# A nanobody against a ToxN/AbiQ family toxin from Bacillales

The nanobody in this review covers a largely nonpolar patch of its target, where loops and strands meet a helix that carries an acidic residue. The target is a toxin of the ToxN/AbiQ family, from a type III toxin-antitoxin system of Bacillales. In such systems, an RNA antitoxin holds the toxin in check. Every structure and outcome below was computed, and none has been tested at the bench.

Target sequence: MKFYRLKNEYVNYLKTFDNKVQDNYNGTRAYIGIVVHIGLYNYFAPLSSYKKSQDKYKKNDTIFKLHSRTNENDKLGLIHINNMIPVLPTELEEIIFANEEEKYSILLQKQYQFILSNEAKINEQAERLYRRVVEKKEIFFVNLSCNFQLLEEKCLLFNKKDENKLHN

Starting binder sequence: QVQLQESGGGLVQPGGSLRLSCAASGSISQVNVMGWYRQTPGNQRELVATINLLGFTDYADSLKGRFTISRENAENTVYLQMNSLKPEDTAIYYCKYSAIYRDRRRYDYWGQGTQVTVSS

Numbering runs sequentially along each chain as shown, not by an antibody scheme.

In the starting model, the binder's Val31, Val33 and Ile100 lay against the target's Leu40, with Val31 and Ile100 also reaching Tyr41 and Leu156. From CDR2, Leu54 sat among the target's Asn42, Phe44, Pro89 and Leu92, Leu53 rested on Pro89, Phe56 covered Gly33 and Val35, and Asp58 met His37. Asn52 hydrogen-bonded to Asn42, and Gln30 in CDR1 to Thr90. In CDR3, Arg104 formed a salt bridge with Glu153, while Ser98 and Arg106 leaned on Leu40.

## Gln30Thr, Val33Phe and Leu54Asn

This variant changed two CDR1 residues and one in CDR2. Gln30 had hydrogen-bonded to the target's Thr90, Val33 had packed against Leu40, and Leu54 had filled the space around Asn42, Phe44, Pro89 and Leu92. Introducing the three edits together was predicted to lower the binder's affinity for the target by a wide margin, and none was kept. The model gave no reliable placement for the new side chains. Asparagine at 54 probably suited nonpolar Phe44 and Leu92 poorly, but the edits cannot be separated.

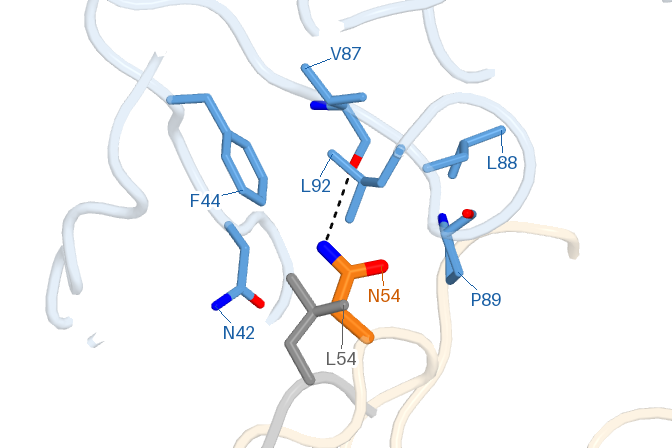
Leu54Asn beside the target's Asn42, Phe44, Pro89 and Leu92, with the old side chain in gray, the new one in orange and target residues in blue. Dashes in these pictures mark polar contacts in a single prediction; a bond that most other predictions lack is treated as absent in the text.

## Gln30Leu

This variant replaced only Gln30, the CDR1 residue hydrogen-bonded to the target's Thr90. Entry note: the Gln30Leu variant was predicted to bind the target more tightly than the best design so far, and the edit was carried forward. Leu30 packed against Thr90 in place of the hydrogen bond. The likely reason is that a nonpolar side chain suited this spot better than a polar one.

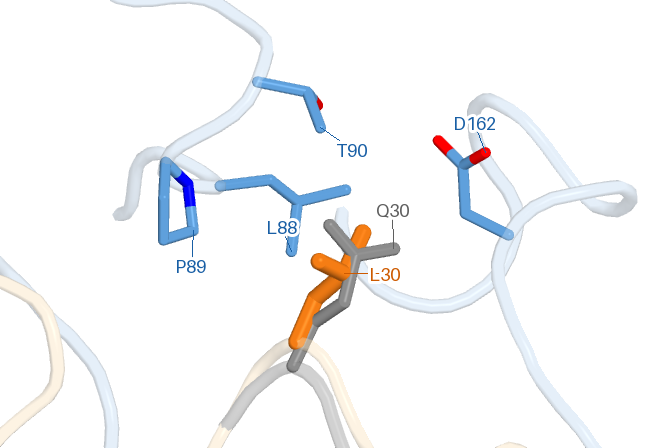
Gln30Leu beside the target's Leu88, Pro89 and Thr90.

## Leu54Ser

Leu54, in CDR2, was packed against the target's Asn42, Phe44 and Leu92. Relative to the best design so far, Leu54Ser was predicted to make the binder a much poorer binder of the target, and leucine stayed. Serine's new contacts could not be modelled with confidence. As the only edit, it points to the position itself: serine is small and polar, and probably could not replace leucine's nonpolar contact.

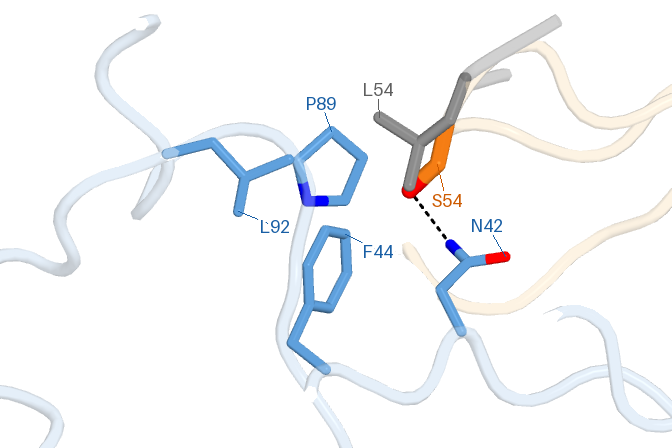
Leu54Ser beside the target's Asn42, Phe44, Pro89 and Leu92.

## Leu54Glu, Phe56Ile and Asp58Gln

All three edits fell in CDR2. Leu54 held its place by Asn42, Phe44 and Leu92 of the target, Phe56 covered Gly33 and Val35, and Asp58 now only grazed His37. With these edits made, the binder was expected to bind the target far worse, and all three were dropped. Where the new side chains would sit remained unclear. A negative charge at 54, next to Phe44 and Leu92, is a plausible cost, though the other edits may have contributed.

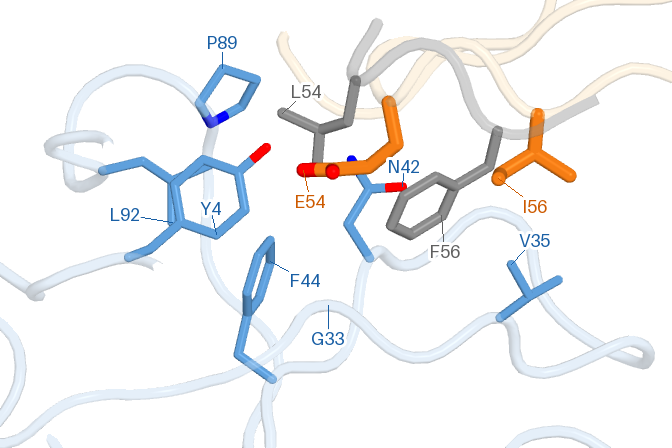
Leu54Glu and Phe56Ile beside the target's Val35, Asn42, Phe44 and Leu92.

## Leu53Lys

Leu53, the neighbor of Leu54 in CDR2, rested on the target's Pro89. Binding-wise, the Leu53Lys variant was predicted to be severely impaired, so leucine was retained. The model did not settle on a position for the lysine. The likely reason is that a charged side chain was a poor partner for nonpolar Pro89.

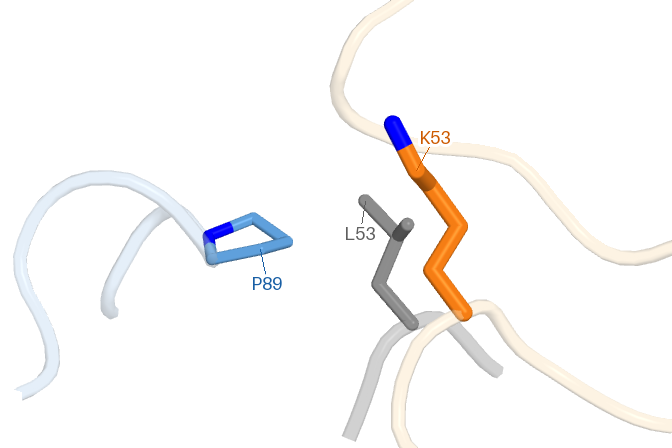
Leu53Lys beside the target's Pro89.

## Phe56Gly, Arg102Glu and Arg106Phe

Phe56 in CDR2 covered the target's Gly33 and Val35. In CDR3, Arg106 packed on Leu40, while Arg102 formed a salt bridge with Glu163 and hydrogen-bonded to the backbone of Asn159. Introducing these edits into the binder was predicted to lower its affinity for the target sharply, and none was carried forward. The replacements had no dependable modelled contacts. Glutamate at 102 would probably have repelled Glu163, but its share of the loss is unknown.

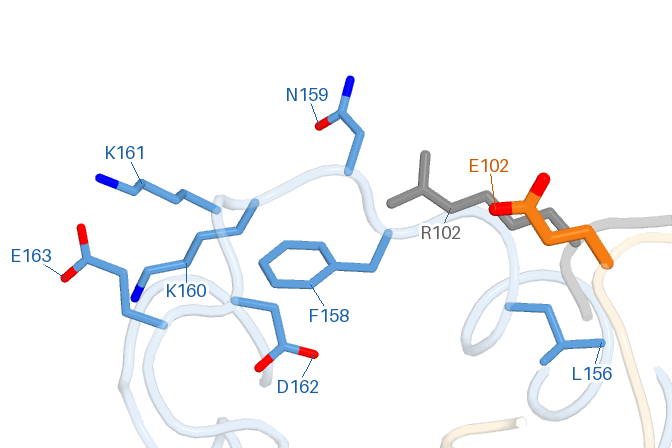
Arg102Glu beside the target's Asn159 and Glu163.

## Leu30Tyr, Val31Arg and Tyr101Trp

In CDR1, Leu30 packed on the target's Thr90 and Val31 on Leu40 and Tyr41. Tyr101 in CDR3 made only light contact with Leu156. Entry note: this variant was predicted to bind the target far less tightly than the best design so far, and its edits were left out. No trustworthy pose emerged for the new residues. Arginine at 31 may have set a charge against a nonpolar surface, though the larger rings at 30 and 101 could also have mattered.

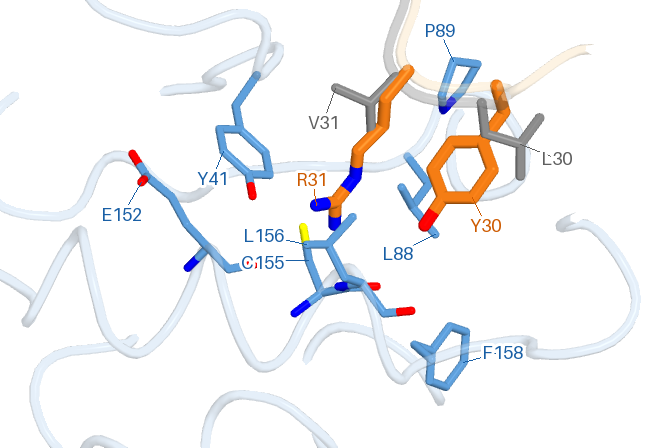
Val31Arg and Leu30Tyr, laid onto the earlier design's pose, beside the target's Tyr41, Leu88, Pro89 and Leu156.

## Ser98Gly, Tyr101Ser and Tyr109Trp

These edits were all in CDR3. Ser98 packed on the target's Leu40, Tyr101 lightly met Leu156, and Tyr109 had no lasting contact with the target. Relative to the best design so far, the three edits were predicted to make a much poorer binder of the target, and the original residues stayed. The new side chains could not be placed reliably. Such modest earlier contacts do not explain so large a loss.

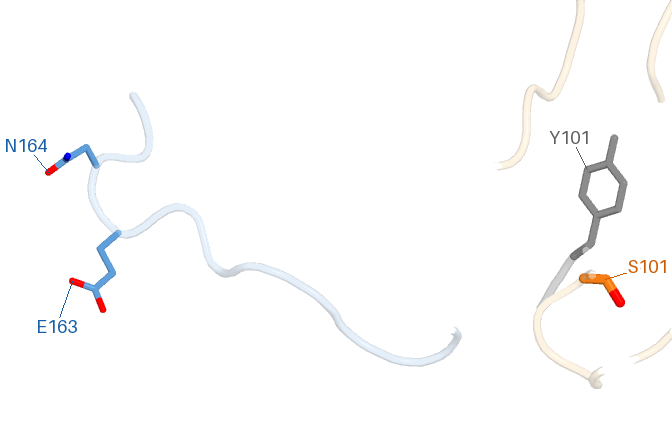
Tyr101Ser beside the target's Glu163 and Asn164.

## Ser29Arg, Asn32Ser and Phe56His

Ser29 and Asn32, in CDR1, had no steady contact with the target, while Phe56 in CDR2 covered Gly33 and Val35. With these edits made, the binder was predicted to bind the target better, and all three were carried forward. His56 still packed on Val35, Ser32 came lightly against Leu40, and Arg29 found no steady partner. The binder also shifted in the model, bringing Val31 onto Leu156. Histidine may have been accepted at 56 because it is still aromatic, but the gain cannot be assigned to one edit.

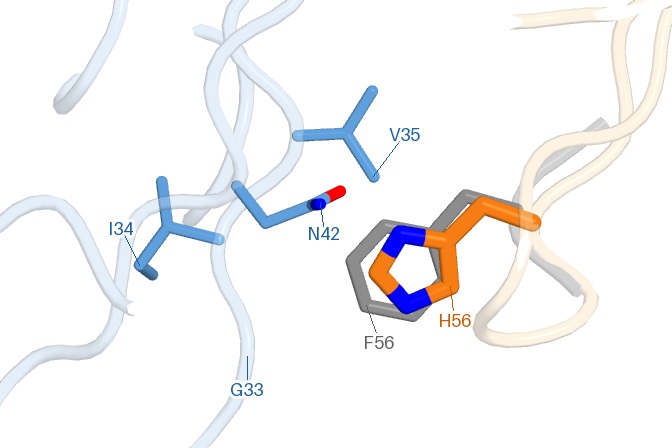
Phe56His beside the target's Gly33, Val35 and Asn42.

## Leu30Ser, Ser98Leu and Arg104Asn

Leu30 in CDR1 now packed on the target's Leu88 and Thr90. In CDR3, Ser98 just reached Leu40, and Arg104 packed on Leu156 and formed a salt bridge with Glu153. Binding-wise, the combined variant was predicted to be heavily impaired, and no edit was kept. The model left the new contacts unresolved. Uncharged asparagine could not have kept the salt bridge, a probable cost, though serine at 30 also gave up nonpolar contact.

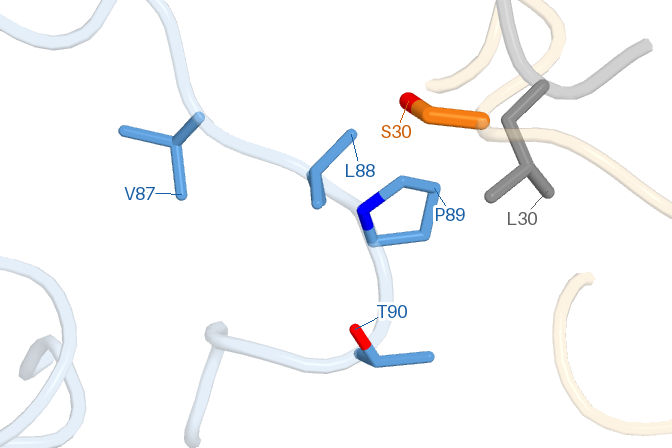
Leu30Ser beside the target's Leu88, Pro89 and Thr90.

## Asp58Leu

Asp58, in CDR2, only grazed the target's His37. Introducing Asp58Leu into the binder was predicted to keep its affinity for the target about the same. The edit was not carried forward, and aspartate stayed. Leu58 touched His37 just as lightly, which suggests that this side chain contributed little in either form.

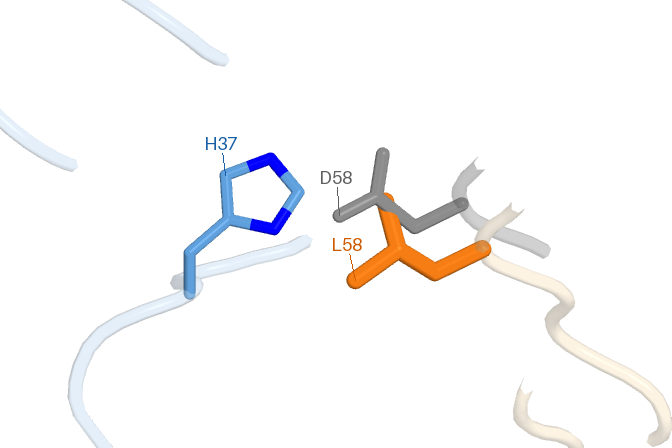
Asp58Leu beside the target's His37.

## Ser32Pro, Asn52Thr and Tyr101Asn

Ser32 in CDR1 sat lightly against the target's Leu40, Asn52 in CDR2 hydrogen-bonded to Asn42, and Tyr101 in CDR3 skimmed Leu156. Entry note: this variant was predicted to bind the target much less tightly than the best design so far, and all three edits were set aside. Their new contacts stayed uncertain. Threonine is shorter than asparagine and may have lost the hydrogen bond to Asn42, but the other edits could equally be to blame.

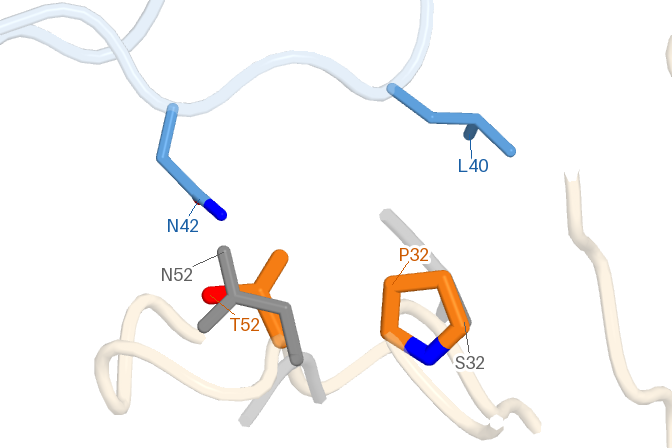
Asn52Thr and Ser32Pro, laid onto the earlier design's pose, beside the target's Leu40 and Asn42.

## Leu54Ile, Ser98His and Tyr101Leu

Leu54 in CDR2 packed among the target's Asn42, Phe44, Pro89 and Leu92. The CDR3 residues Ser98 and Tyr101 made slight contact with Leu40 and Leu156 respectively. Relative to the best design so far, these edits were predicted to make a far poorer binder of the target, and none was adopted. The model offered no firm placement for them. Isoleucine is as nonpolar as leucine, so polarity at 54 does not account for the loss, and the contacts do not show which edit caused it.

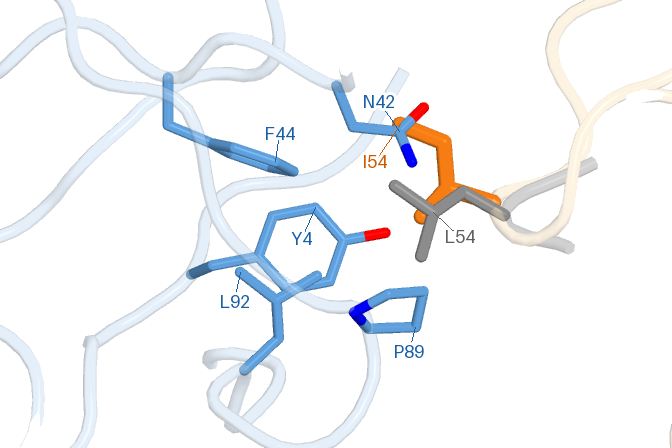
Leu54Ile, laid onto the earlier design's pose, beside the target's Asn42, Phe44, Pro89 and Leu92.

## Ile28Leu, Gly55Asp and Tyr107Val

These edits were spread across CDR1, CDR2 and CDR3, at residues without steady target contact. With them made, the binder was predicted to bind the target better, and all three were carried forward. Leu28 now packed on the target's Leu166, while Asp55 and Val107 still had no steady contact. The binder's pose shifted as well. The new nonpolar contact may have helped, but no variant tested it alone.

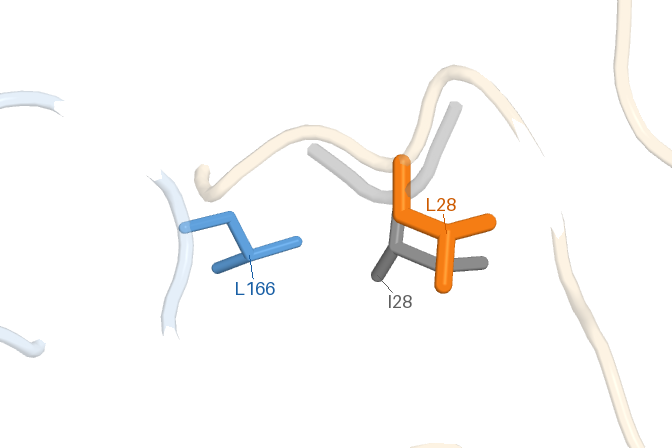
Ile28Leu beside the target's Leu166.

## Arg29Tyr, Ile100Val and Arg106Met

Arg29 in CDR1 brushed the target's Leu166. In CDR3, Ile100 packed on Leu40, Tyr41 and Leu156, and Arg106 on Leu40. Binding-wise, this variant was predicted to be greatly impaired, and the earlier residues stayed. Its new contacts could not be assigned with confidence. Valine is smaller than isoleucine and may have filled the space at 100 less well, though the three effects remain entangled.

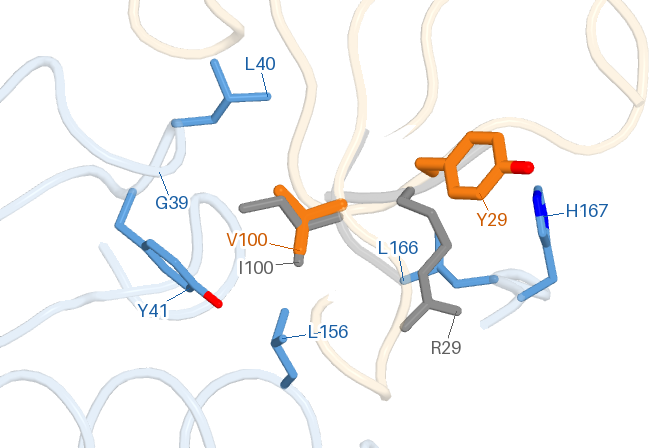
Ile100Val and Arg29Tyr beside the target's Leu40, Tyr41, Leu156 and Leu166.

## Ser32Asn

This edit returned CDR1 position 32 to the starting residue. Ser32 had rested lightly on the target's Leu40. Introducing Ser32Asn into the binder was predicted to lower its affinity for the target by a large amount, so serine was kept. Asn32 made no steady contact, the binder shifted, and Leu54 lost its packing on Pro89. Asparagine's greater size may have disturbed the fit, an effect that depends on the surrounding edits.

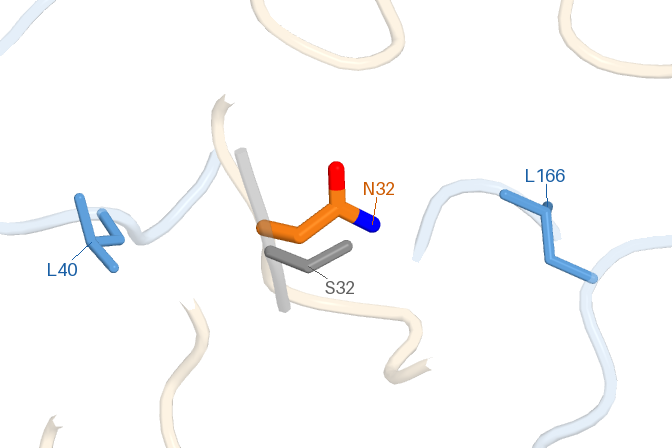
Ser32Asn beside the target's Leu40 and Leu166.

## The final design

The best design overall was the variant that brought in Ile28Leu, Gly55Asp and Tyr107Val, on top of Gln30Leu, Ser29Arg, Asn32Ser and Phe56His. It was predicted to bind far better than the starting design, with moderate confidence in its modelled interface.

Final binder sequence: QVQLQESGGGLVQPGGSLRLSCAASGSLRLVSVMGWYRQTPGNQRELVATINLLDHTDYADSLKGRFTISRENAENTVYLQMNSLKPEDTAIYYCKYSAIYRDRRRVDYWGQGTQVTVSS

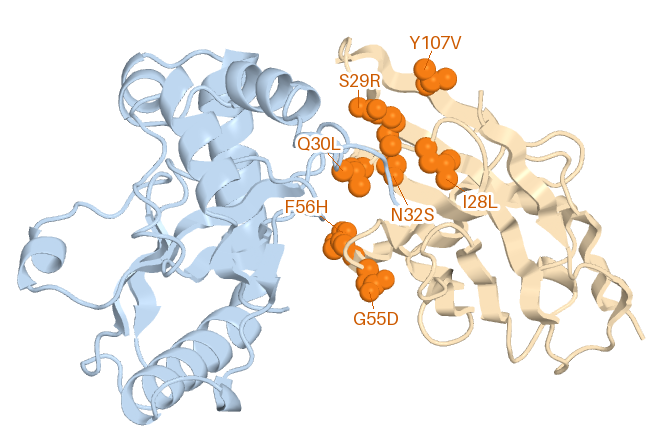
The whole final complex, with the target in pale blue, the binder in pale orange and the side chains that differ from the start as orange spheres.

## What this target wants from a binder

The predictions favored a nonpolar core. Leu54 belonged among the target's Asn42, Phe44, Pro89 and Leu92, and Leu53 on Pro89. Serine at 54 and lysine at 53 were each costly alone. Val31, Val33 and Ile100 covered the surface around Leu40, though their replacements were tried only in groups.

In CDR1, leucine at 30 was favored on its own merits, packing near Leu88, Thr90 and Leu166. Leucine at 28 looked promising against Leu166, but was never isolated. Serine at 32 was clearly preferred to asparagine in the late design.

Polar and charged side chains had narrower roles. Asn52 is worth keeping for its hydrogen bond to Asn42, and Arg102 and Arg104 suit the acidic helical side, where a negative charge is best avoided. An aromatic residue at 56 seemed to suit Val35, since histidine came with a gain and isoleucine and glycine with losses, always in company. Changes at 98, 101 and 106 appeared only in losing groups, so they call for caution rather than a firm rule. Position 58 looked more forgiving, as leucine there made little difference.